# Reading a minibinder interface on a DUF6883 domain

The surface covered here belongs to a DUF6883 domain-containing protein from an unclassified member of the Cyanobacteriota. It spans a helical stretch with charged and aromatic side chains, several strands bearing hydrophobic residues, and the loops around them. The binder is a 79-residue miniprotein with three helices.

Target sequence: MRIPVGADIPQEKLTHYLLLPKARNDKSKFLAQAGFTQEHPDALRLAIVSLTQSTETVEDGNNEYGVFYRIEGTLQGINGRNLAVIIIWIRWDVDNSFHFVTLKPQREPRT

Starting binder: DESEELLHEFFEFMEEELMNPSGRRSRRERRERREARFASLRRRVQASGDPELIRAFMQHYQSYQRHFDLAEQQEEQQQ

Predicted complex (target, then binder):
């Protein structure tokens, strides 16, 4: 199964969650390796959508809120570098809507 | 900017609540803890005085709260 076209990725999840530089729990340093920055969030949106639309999902469990779908793949960067990522989507049981949950490296970042 | 980190805290908490609902707490206890955390974040976002941040927070808060409430109401009715 693939995530349907038009599934929701909120703009602020790109700018204030994935791409926000911060002292702790900083996801942005990993994404910056591929050239993604807070100032140009649409590049990251397009990369996530492209990978999502080209990849079959793996059902990754469920709970009382819905079913989780995992995508493992290569996120194509804008600077010629690619990142090995895991993308998590949820399908809410109440309305069957698909929402982006998170993106993380396939491997933990180096310390 | 510390104010922008409040929205990050919100999304982190939402990810935790979605993916790892505490199985040891009742649904009522989970809802109460979630609501207390949202109330705390809302106060801090409002204190920032940033109208764009306040609008974004409230929009996402209402969207998530609607989904959580509907899912939890359906479970209560199935008892």
């Amino acid at each position: 199964m693939r995530i349907p076209v038009g599934a929701d990725i909120p703009q602020e999840k790109l700018t204030h969650y994935l791409l926000l530089p911060k002292a702790r729990n900083d996801k942005s340093k990993f994404l910056a390796q591929a050239g993604f920055t807070q100032e140009h969030p649409d590049a990251l949106r397009l990369a996530i959508v492209s990978l999502t639309q080209s990849t079959e999902t793996v059902e990754d469990g469920n709970n009382e809120y819905g079913v989780f779908y995992r995508i493992e793949g290569t996120l194509q960067g804008i600077n010629g570098r690619n990142l090995a990522v895991i993308i998590i989507w949820i399908r809410w049981d109440v309305d069957n809507s698909f929402h982006f949950v998170t993106l993380k490296p396939q491997r933990e970042p180096r310390t | 900017d510390e104010s922008e980190e409040l929205l990050h805290e919100f999304f982190e908490f939402m990810e935790e609540e979605l993916m790892n609902p505490s199985g040891r707490r009742s649904r009522r206890e989970r809802r109460e803890r979630r609501e207390a955390r949202f109330a705390s974040l809302r106060r801090r976002v409002q204190a920032s005085g940033d109208p764009e941040l306040i609008r974004a927070f409230m929009q996402h808060y209402q969207s998530y709260q609607r989904h959580f409430d509907l899912a939890e109401q359906q479970e209560e009715q199935q008892q």

All structures and binding outcomes below are computational estimates, and none has been measured. Each mutant is built on the baseline, the best design up to that point, and compared with it. Changes are always in the binder, and the residues they touch are the target's. Both chains have an E12 and an F68, so the owner matters.

## The loop after helix 1 and the contacts of helix 3

Mutant 1 is F11K/P21R. Binder F11, in helix 1, rests against target E12, K13 and Y17, while P21, in the following loop, lies on target E64 and Y65. The result is a large predicted loss, and the pair is dropped. No reliable bound arrangement emerges. Replacing an aromatic ring with a charge beside target K13 may be costly, but so may losing a rigid proline.

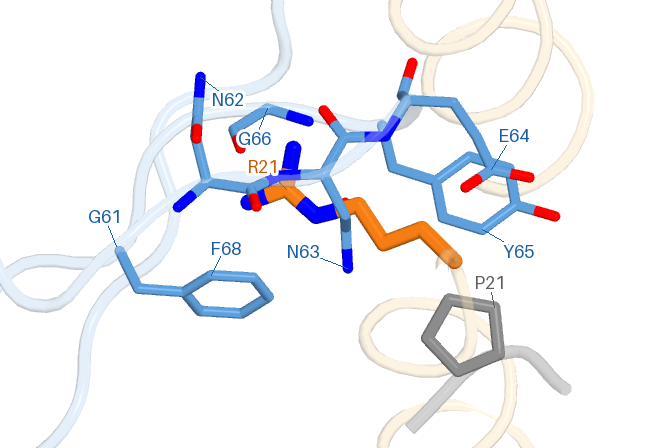
P21R, laid onto the earlier pose near target N63, E64, Y65 and F68, with the old side chain gray, the new one orange and target residues blue. Dashes in these pictures mark polar contacts in a single prediction; the text counts only contacts that most of the models share.

Mutant 2 is G23S/H60N/H67R. G23 is a loop residue with no lasting target contact. In helix 3, H60 touches target P10 and hydrogen-bonds to target E12, and H67 lies on W92 and hydrogen-bonds to D95. This mutant scores above the starting design and becomes the baseline, with all three changes carried forward. S23 stays clear of the target, and N60 keeps only the hydrogen bond. R67 lies along W92 and V94, forms a salt bridge with D95 and hydrogen-bonds to S97. Arginine's long stem and charged tip plausibly suit this mixed patch, though its contribution is not isolated.

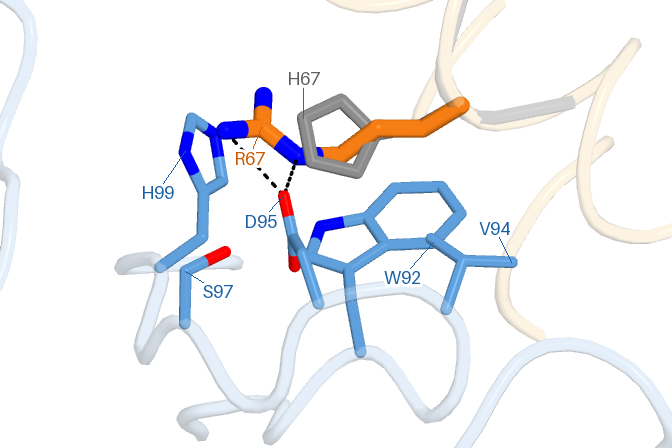
H67R beside target W92, V94, D95, S97 and H99.

Mutant 3, P21M/R66D/R67K, alters the proline on target Y65 and the two helix 3 arginines that pair with target D95. It is expected to hurt binding and is set aside. M21 and D66 make no lasting contacts, and binder E72 loses its hydrogen bond to target Y65. K67 still reaches W92, D95 and S97, but not V94. Putting an acid where a partner for D95 used to be is one likely cost.

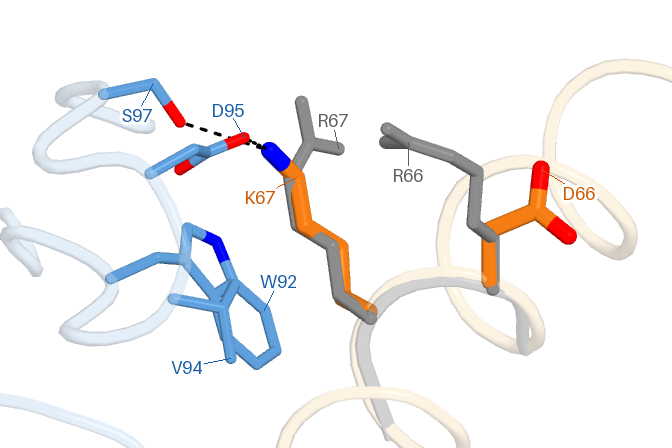
R67K and R66D with target W92, V94, D95 and S97.

Mutant 4 is P21R/A56I/E72D. Binder A56 sits against target E12. P21 and E72 both touch target Y65, with E72 hydrogen-bonded to it but also near the like charge of target E64. The mutant scores below the baseline and is not kept. R21 gains a salt bridge and a backbone hydrogen bond with target D60 and touches target F68. I56 still meets target E12, while the shorter D72 falls out of contact. New polar bonds apparently fail to offset the other effects, which include binder L7 leaving target E12.

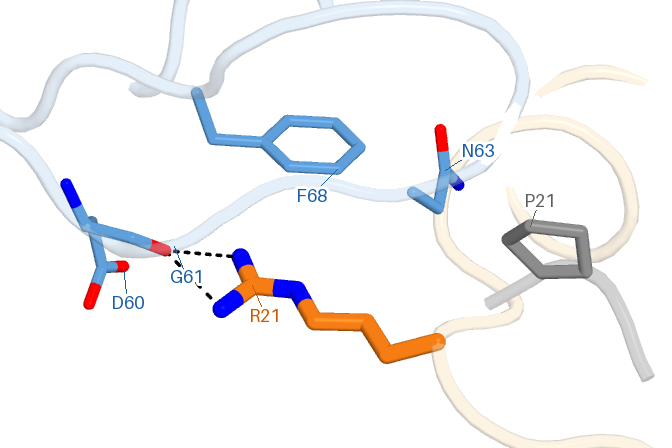
P21R near target D60, G61, N63 and F68, with the old binder laid onto the new pose.

Mutant 5 is F11A/E12N/P21N. Binder F11 covers target E12, K13 and Y17, binder E12 hydrogen-bonds to N25, and P21 touches Y65. A large predicted loss follows, so the baseline stands. The binder has no dependable placement. As in mutant 1, both ring and proline are gone, and alanine would leave much of the ring's space empty.

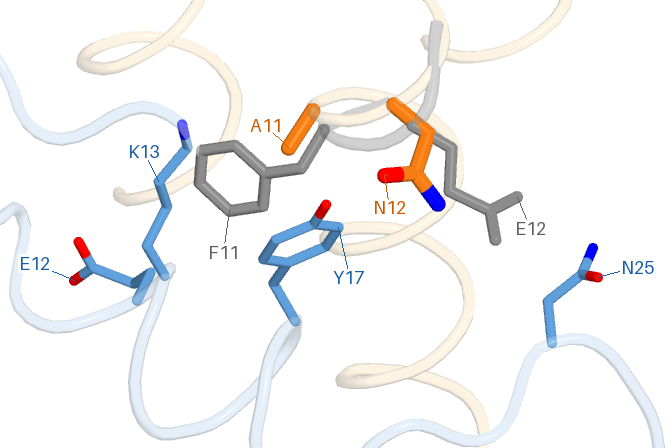
F11A and E12N, laid onto the earlier pose beside target E12, K13, Y17 and N25.

## Around target K13 and W92

Mutant 6, Y64D/R67A, changes two helix 3 residues. Binder Y64 hydrogen-bonds to target K13, and R67 spans W92, V94, D95 and S97. It scores far below the baseline and is discarded. D64 makes no lasting contact despite its charge being opposite to that of K13, and A67 touches only W92. Both seem too short for their polar partners. Binder L18 also loses target F68 and I90, suggesting that the disturbance spreads.

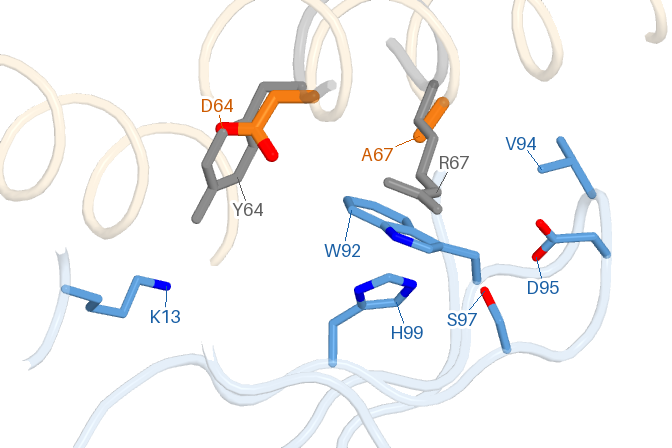
R67A and Y64D with target K13, W92, V94, D95, S97 and H99.

Mutant 7 is E15D/M19A/E75S. In helix 1, E15 hydrogen-bonds to target Y17 and touches T102, and M19 lies on target F68 and V101. E75, late in helix 3, has no regular partner in this baseline. Predicted binding is essentially unchanged, and the changes are not adopted. D15 forms a salt bridge with target K13 and touches V101, A19 keeps target F68, and S75 stays free. The new contacts may balance those given up.

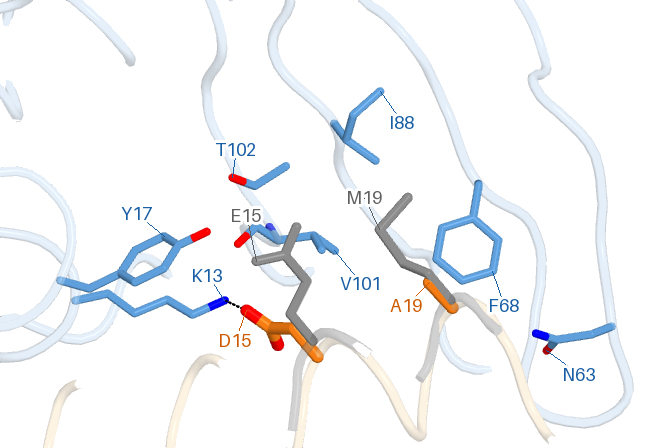
E15D and M19A among target K13, Y17, F68, V101 and T102.

Mutant 8 is F11Y/E17D/R67L. Binder F11 lies on target E12, K13 and Y17, binder E17 only grazes Y65, and R67 holds the patch around D95. The combination is expected to hurt greatly and is dropped. Y11 and D17 make the same contacts as their predecessors. L67 meets target Y65 and W92 but cannot bond to D95 or S97, a likely cost. Binder L18 also slips off target F68 and W92, and the added hydroxyl at position 11 cannot be cleared of blame.

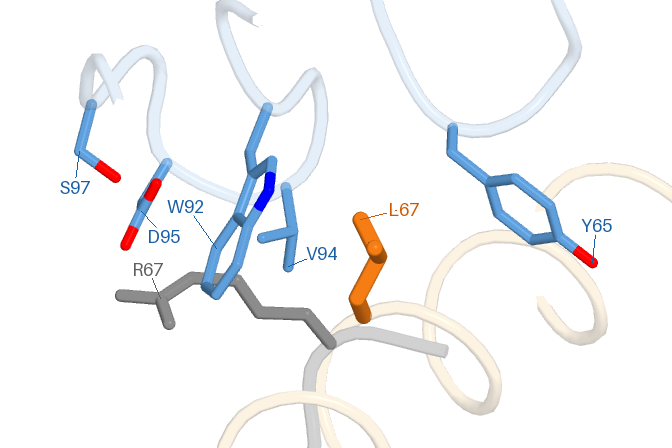
R67L beside target Y65, W92, V94, D95 and S97.

Mutant 9, E12N/R67F, replaces the binder's partner for target N25 and its partner for D95 and S97. This is a predicted loss, leaving the baseline in place. N12 merely brushes target Y17. F67 covers target Y65, W92 and V94, while binder L18 loses target F68, I90 and W92. Hydrophobic bulk at position 67 seems a poor substitute for polar bonds.

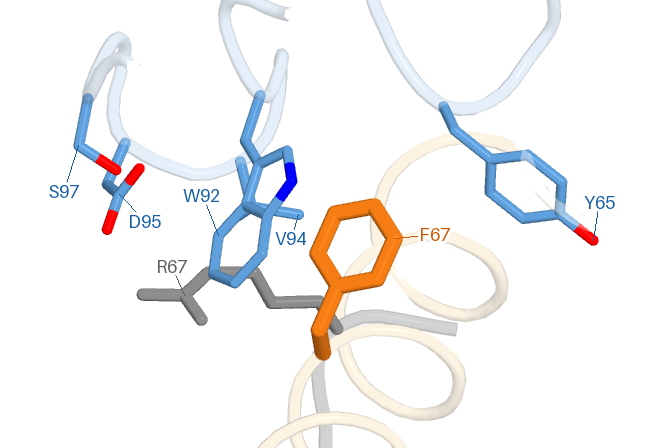
R67F against target Y65, W92, V94, D95 and S97.

## Helix 1, from target H16 to the strands

Mutant 10 is L7F/R34I. Binder L7 fits against target E12 and H16, and R34, in helix 2, just reaches Y65. The mutant falls far below the baseline in score and is not kept. F7 and I34 have the same partners as before, so their own contacts do not explain this. Binder H8 loses target H16 and its bond to the Y17 backbone, and L18 loses target F68, so the larger ring may displace helix 1.

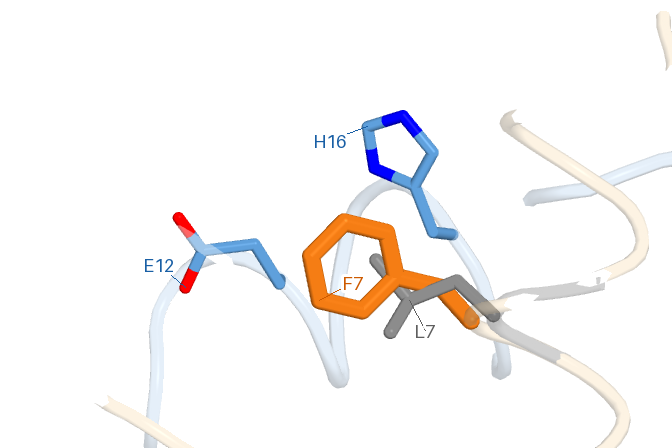
L7F beside target E12 and H16.

Mutant 11 is E4D/E15Y/E75G. Binder E4 touches target H16 and L20 and hydrogen-bonds to Q38, E15 meets Y17 and T102, and E75 is free. It scores level with the baseline, which is retained. D4 keeps H16 and L20 and hydrogen-bonds to H16 instead. Y15 lies on target V101 and T102, binder M19 loses V101, and G75 touches nothing. Position 15 appears able to trade a polar bond for packing.

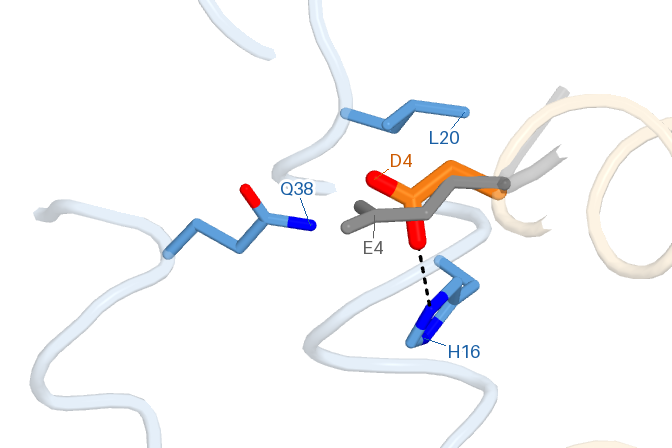
E4D near target H16, L20 and Q38.

Mutant 12 is E12H/L18S/F68H. Binder E12 bonds to target N25. L18 nestles among target Y65, F68, I90, W92 and V101, with its backbone hydrogen-bonded to N63, and binder F68 lies on Y65 and W92. The predicted loss is large, and the mutant is discarded. No credible complex is obtained. Making two neighbors of this hydrophobic cluster more polar probably removes important packing, though their effects cannot be separated.

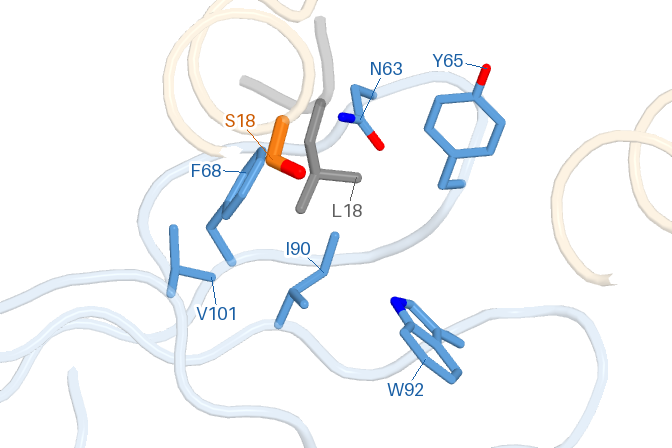
L18S amid target N63, Y65, F68, I90, W92 and V101.

Mutant 13 is E4S/R67H/A71V. Binder E4 meets target H16, L20 and Q38, R67 occupies the D95 patch, and A71, in helix 3, touches Y65. These changes are expected neither to help nor to hurt, and are not carried forward. S4 keeps only L20. H67 lies on W92 and hydrogen-bonds to D95 and S97, while V71 reaches Y65, W92 and V94. Arginine is therefore replaceable here, perhaps because histidine keeps the polar bonds and valine covers V94.

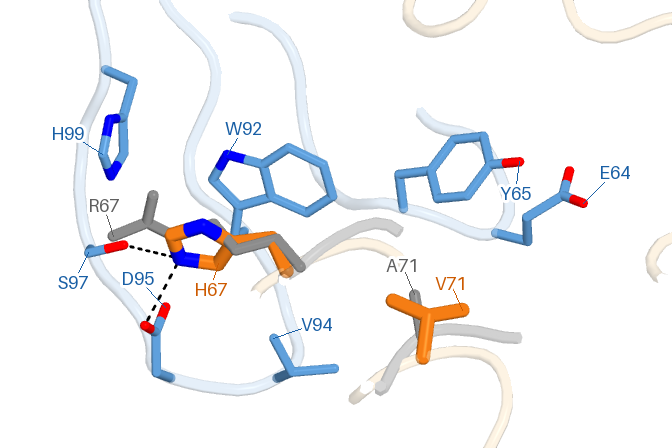
R67H and A71V with target Y65, W92, V94, D95, S97 and H99.

## Around target E12, Y17 and Y65

Mutant 14, A56G/E75A, changes the helix 3 alanine against target E12 and a glutamate with no lasting contact. It brings a predicted gain, and both changes enter the new baseline. G56 hardly touches target E12 and A75 has no partner, so new contacts do not account for the gain. Extra room at position 56 might help. So might alanine's helix preference, since serine and glycine at position 75 came with no gain.

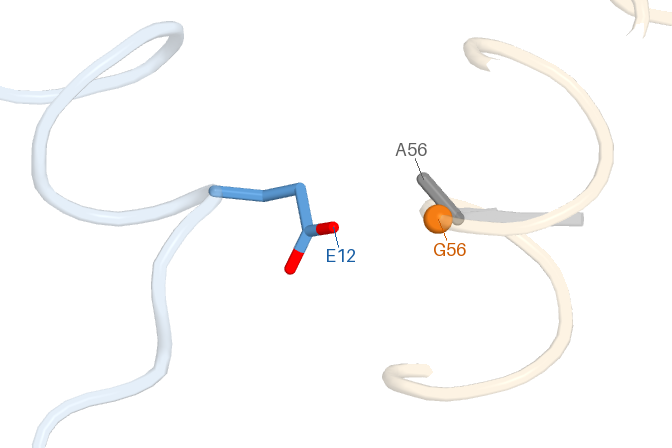
A56G next to target E12.

Mutant 15 is E4S/E12A. In this baseline, binder E4 hydrogen-bonds to target H16 and touches L20, and binder E12 bonds to N25. The predicted outcome is a tie, and the baseline stays. S4 retains only L20, and A12 grazes target Y17. Both hydrogen bonds seem dispensable, which suggests that E12N and E12H were not the main trouble in earlier mutants.

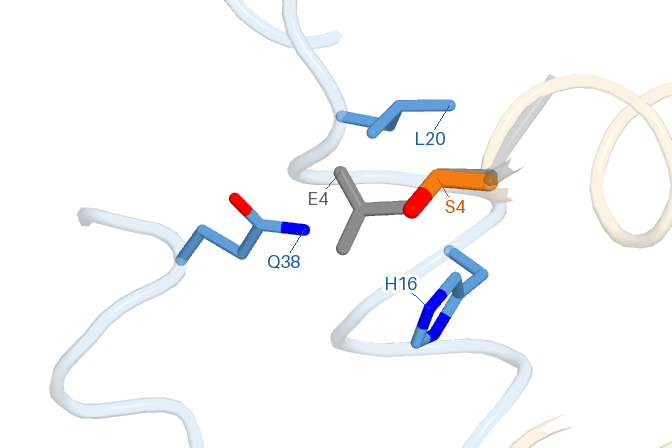
E4S beside target H16, L20 and Q38.

Mutant 16 is E15Q/M19R/Q74K. Binder E15 contacts target Y17 and T102, M19 rests on target F68 and V101, and Q74, in helix 3, skims V94. It scores far below the baseline and is dropped. Its position on the target is uncertain. Position 19 accepted alanine in mutant 7, but a long, charged side chain may fit poorly among hydrophobic neighbors. All three changes also make the binder more positive.

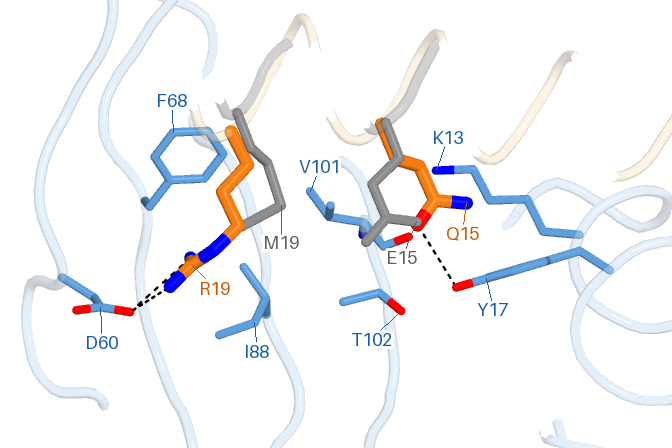
M19R and E15Q near target K13, Y17, F68, I88 and V101.

Mutant 17, L7W/E15R, alters the leucine on target E12 and H16 and the glutamate on target Y17 and T102. The pair is expected to hurt severely and is not adopted. No trustworthy binding mode appears. Tryptophan may crowd position 7, as phenylalanine seemed to, and arginine may be repelled by target K13, which D15 could reach.

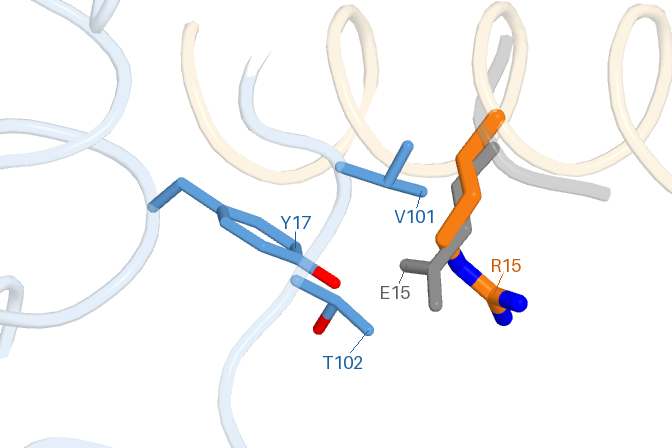
E15R, laid onto the earlier pose by target Y17, V101 and T102.

Mutant 18 is G56K/F68W. Binder G56 is only just in touch with target E12, and binder F68 lies on Y65 and W92. The outcome is a predicted loss, so the baseline holds. K56 rests against target E12 without forming a salt bridge. W68 keeps Y65 but loses W92, and binder E4 leaves target L20. Either larger side chain could disturb the seating of helix 3.

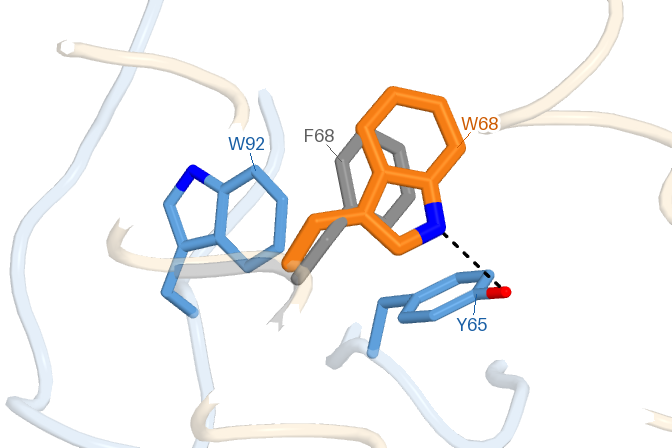
F68W beside target Y65 and W92.

## The interface as a whole

The best design is mutant 14, which carries G23S/A56G/H60N/H67R/E75A. It scores above the starting design, and its interface is predicted with confidence.

Final binder: DESEELLHEFFEFMEEELMNPSSRRSRRERRERREARFASLRRRVQASGDPELIRGFMQNYQSYQRRFDLAEQQAEQQQ

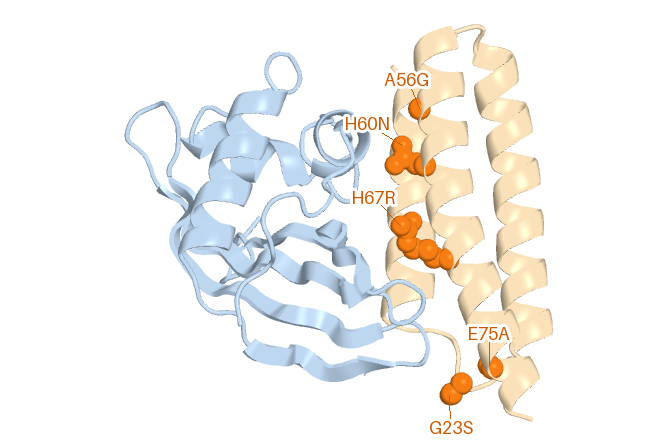
The final complex, with the target pale blue, the binder pale orange and side chains that differ from the start shown as orange spheres.

The predictions favor hydrophobic packing on the target's strands and on Y65. Binder L18 lies among target Y65, F68, I90 and W92, supported by the binder's M19 and F68, and weakened L18 contacts recur in mutants with predicted losses. On the target's helical stretch, they favor leucine at binder position 7 and phenylalanine at 11, with H8 retained against target H16 and Y17.

At binder position 67, the models prefer a side chain that both lies on target W92 and bonds to D95 and S97. Arginine does this and also reaches H99 in the final model, while histidine serves alongside V71. Binder Y64 and N60 supply hydrogen bonds to target K13 and E12, and helix 2 arginines R27 and R30 pair with target E64. Positions 4, 12 and 75 look permissive, and position 15 accepts an acid or tyrosine.

Most changes came in combination, so the cautions are inferences. The predictions favor keeping P21 and a small residue at 56. They weigh against larger rings at 7 and 68, polar replacements at 18, positive charges at 11, 15 and 19, acids at 64 and 66, and purely nonpolar side chains at 67.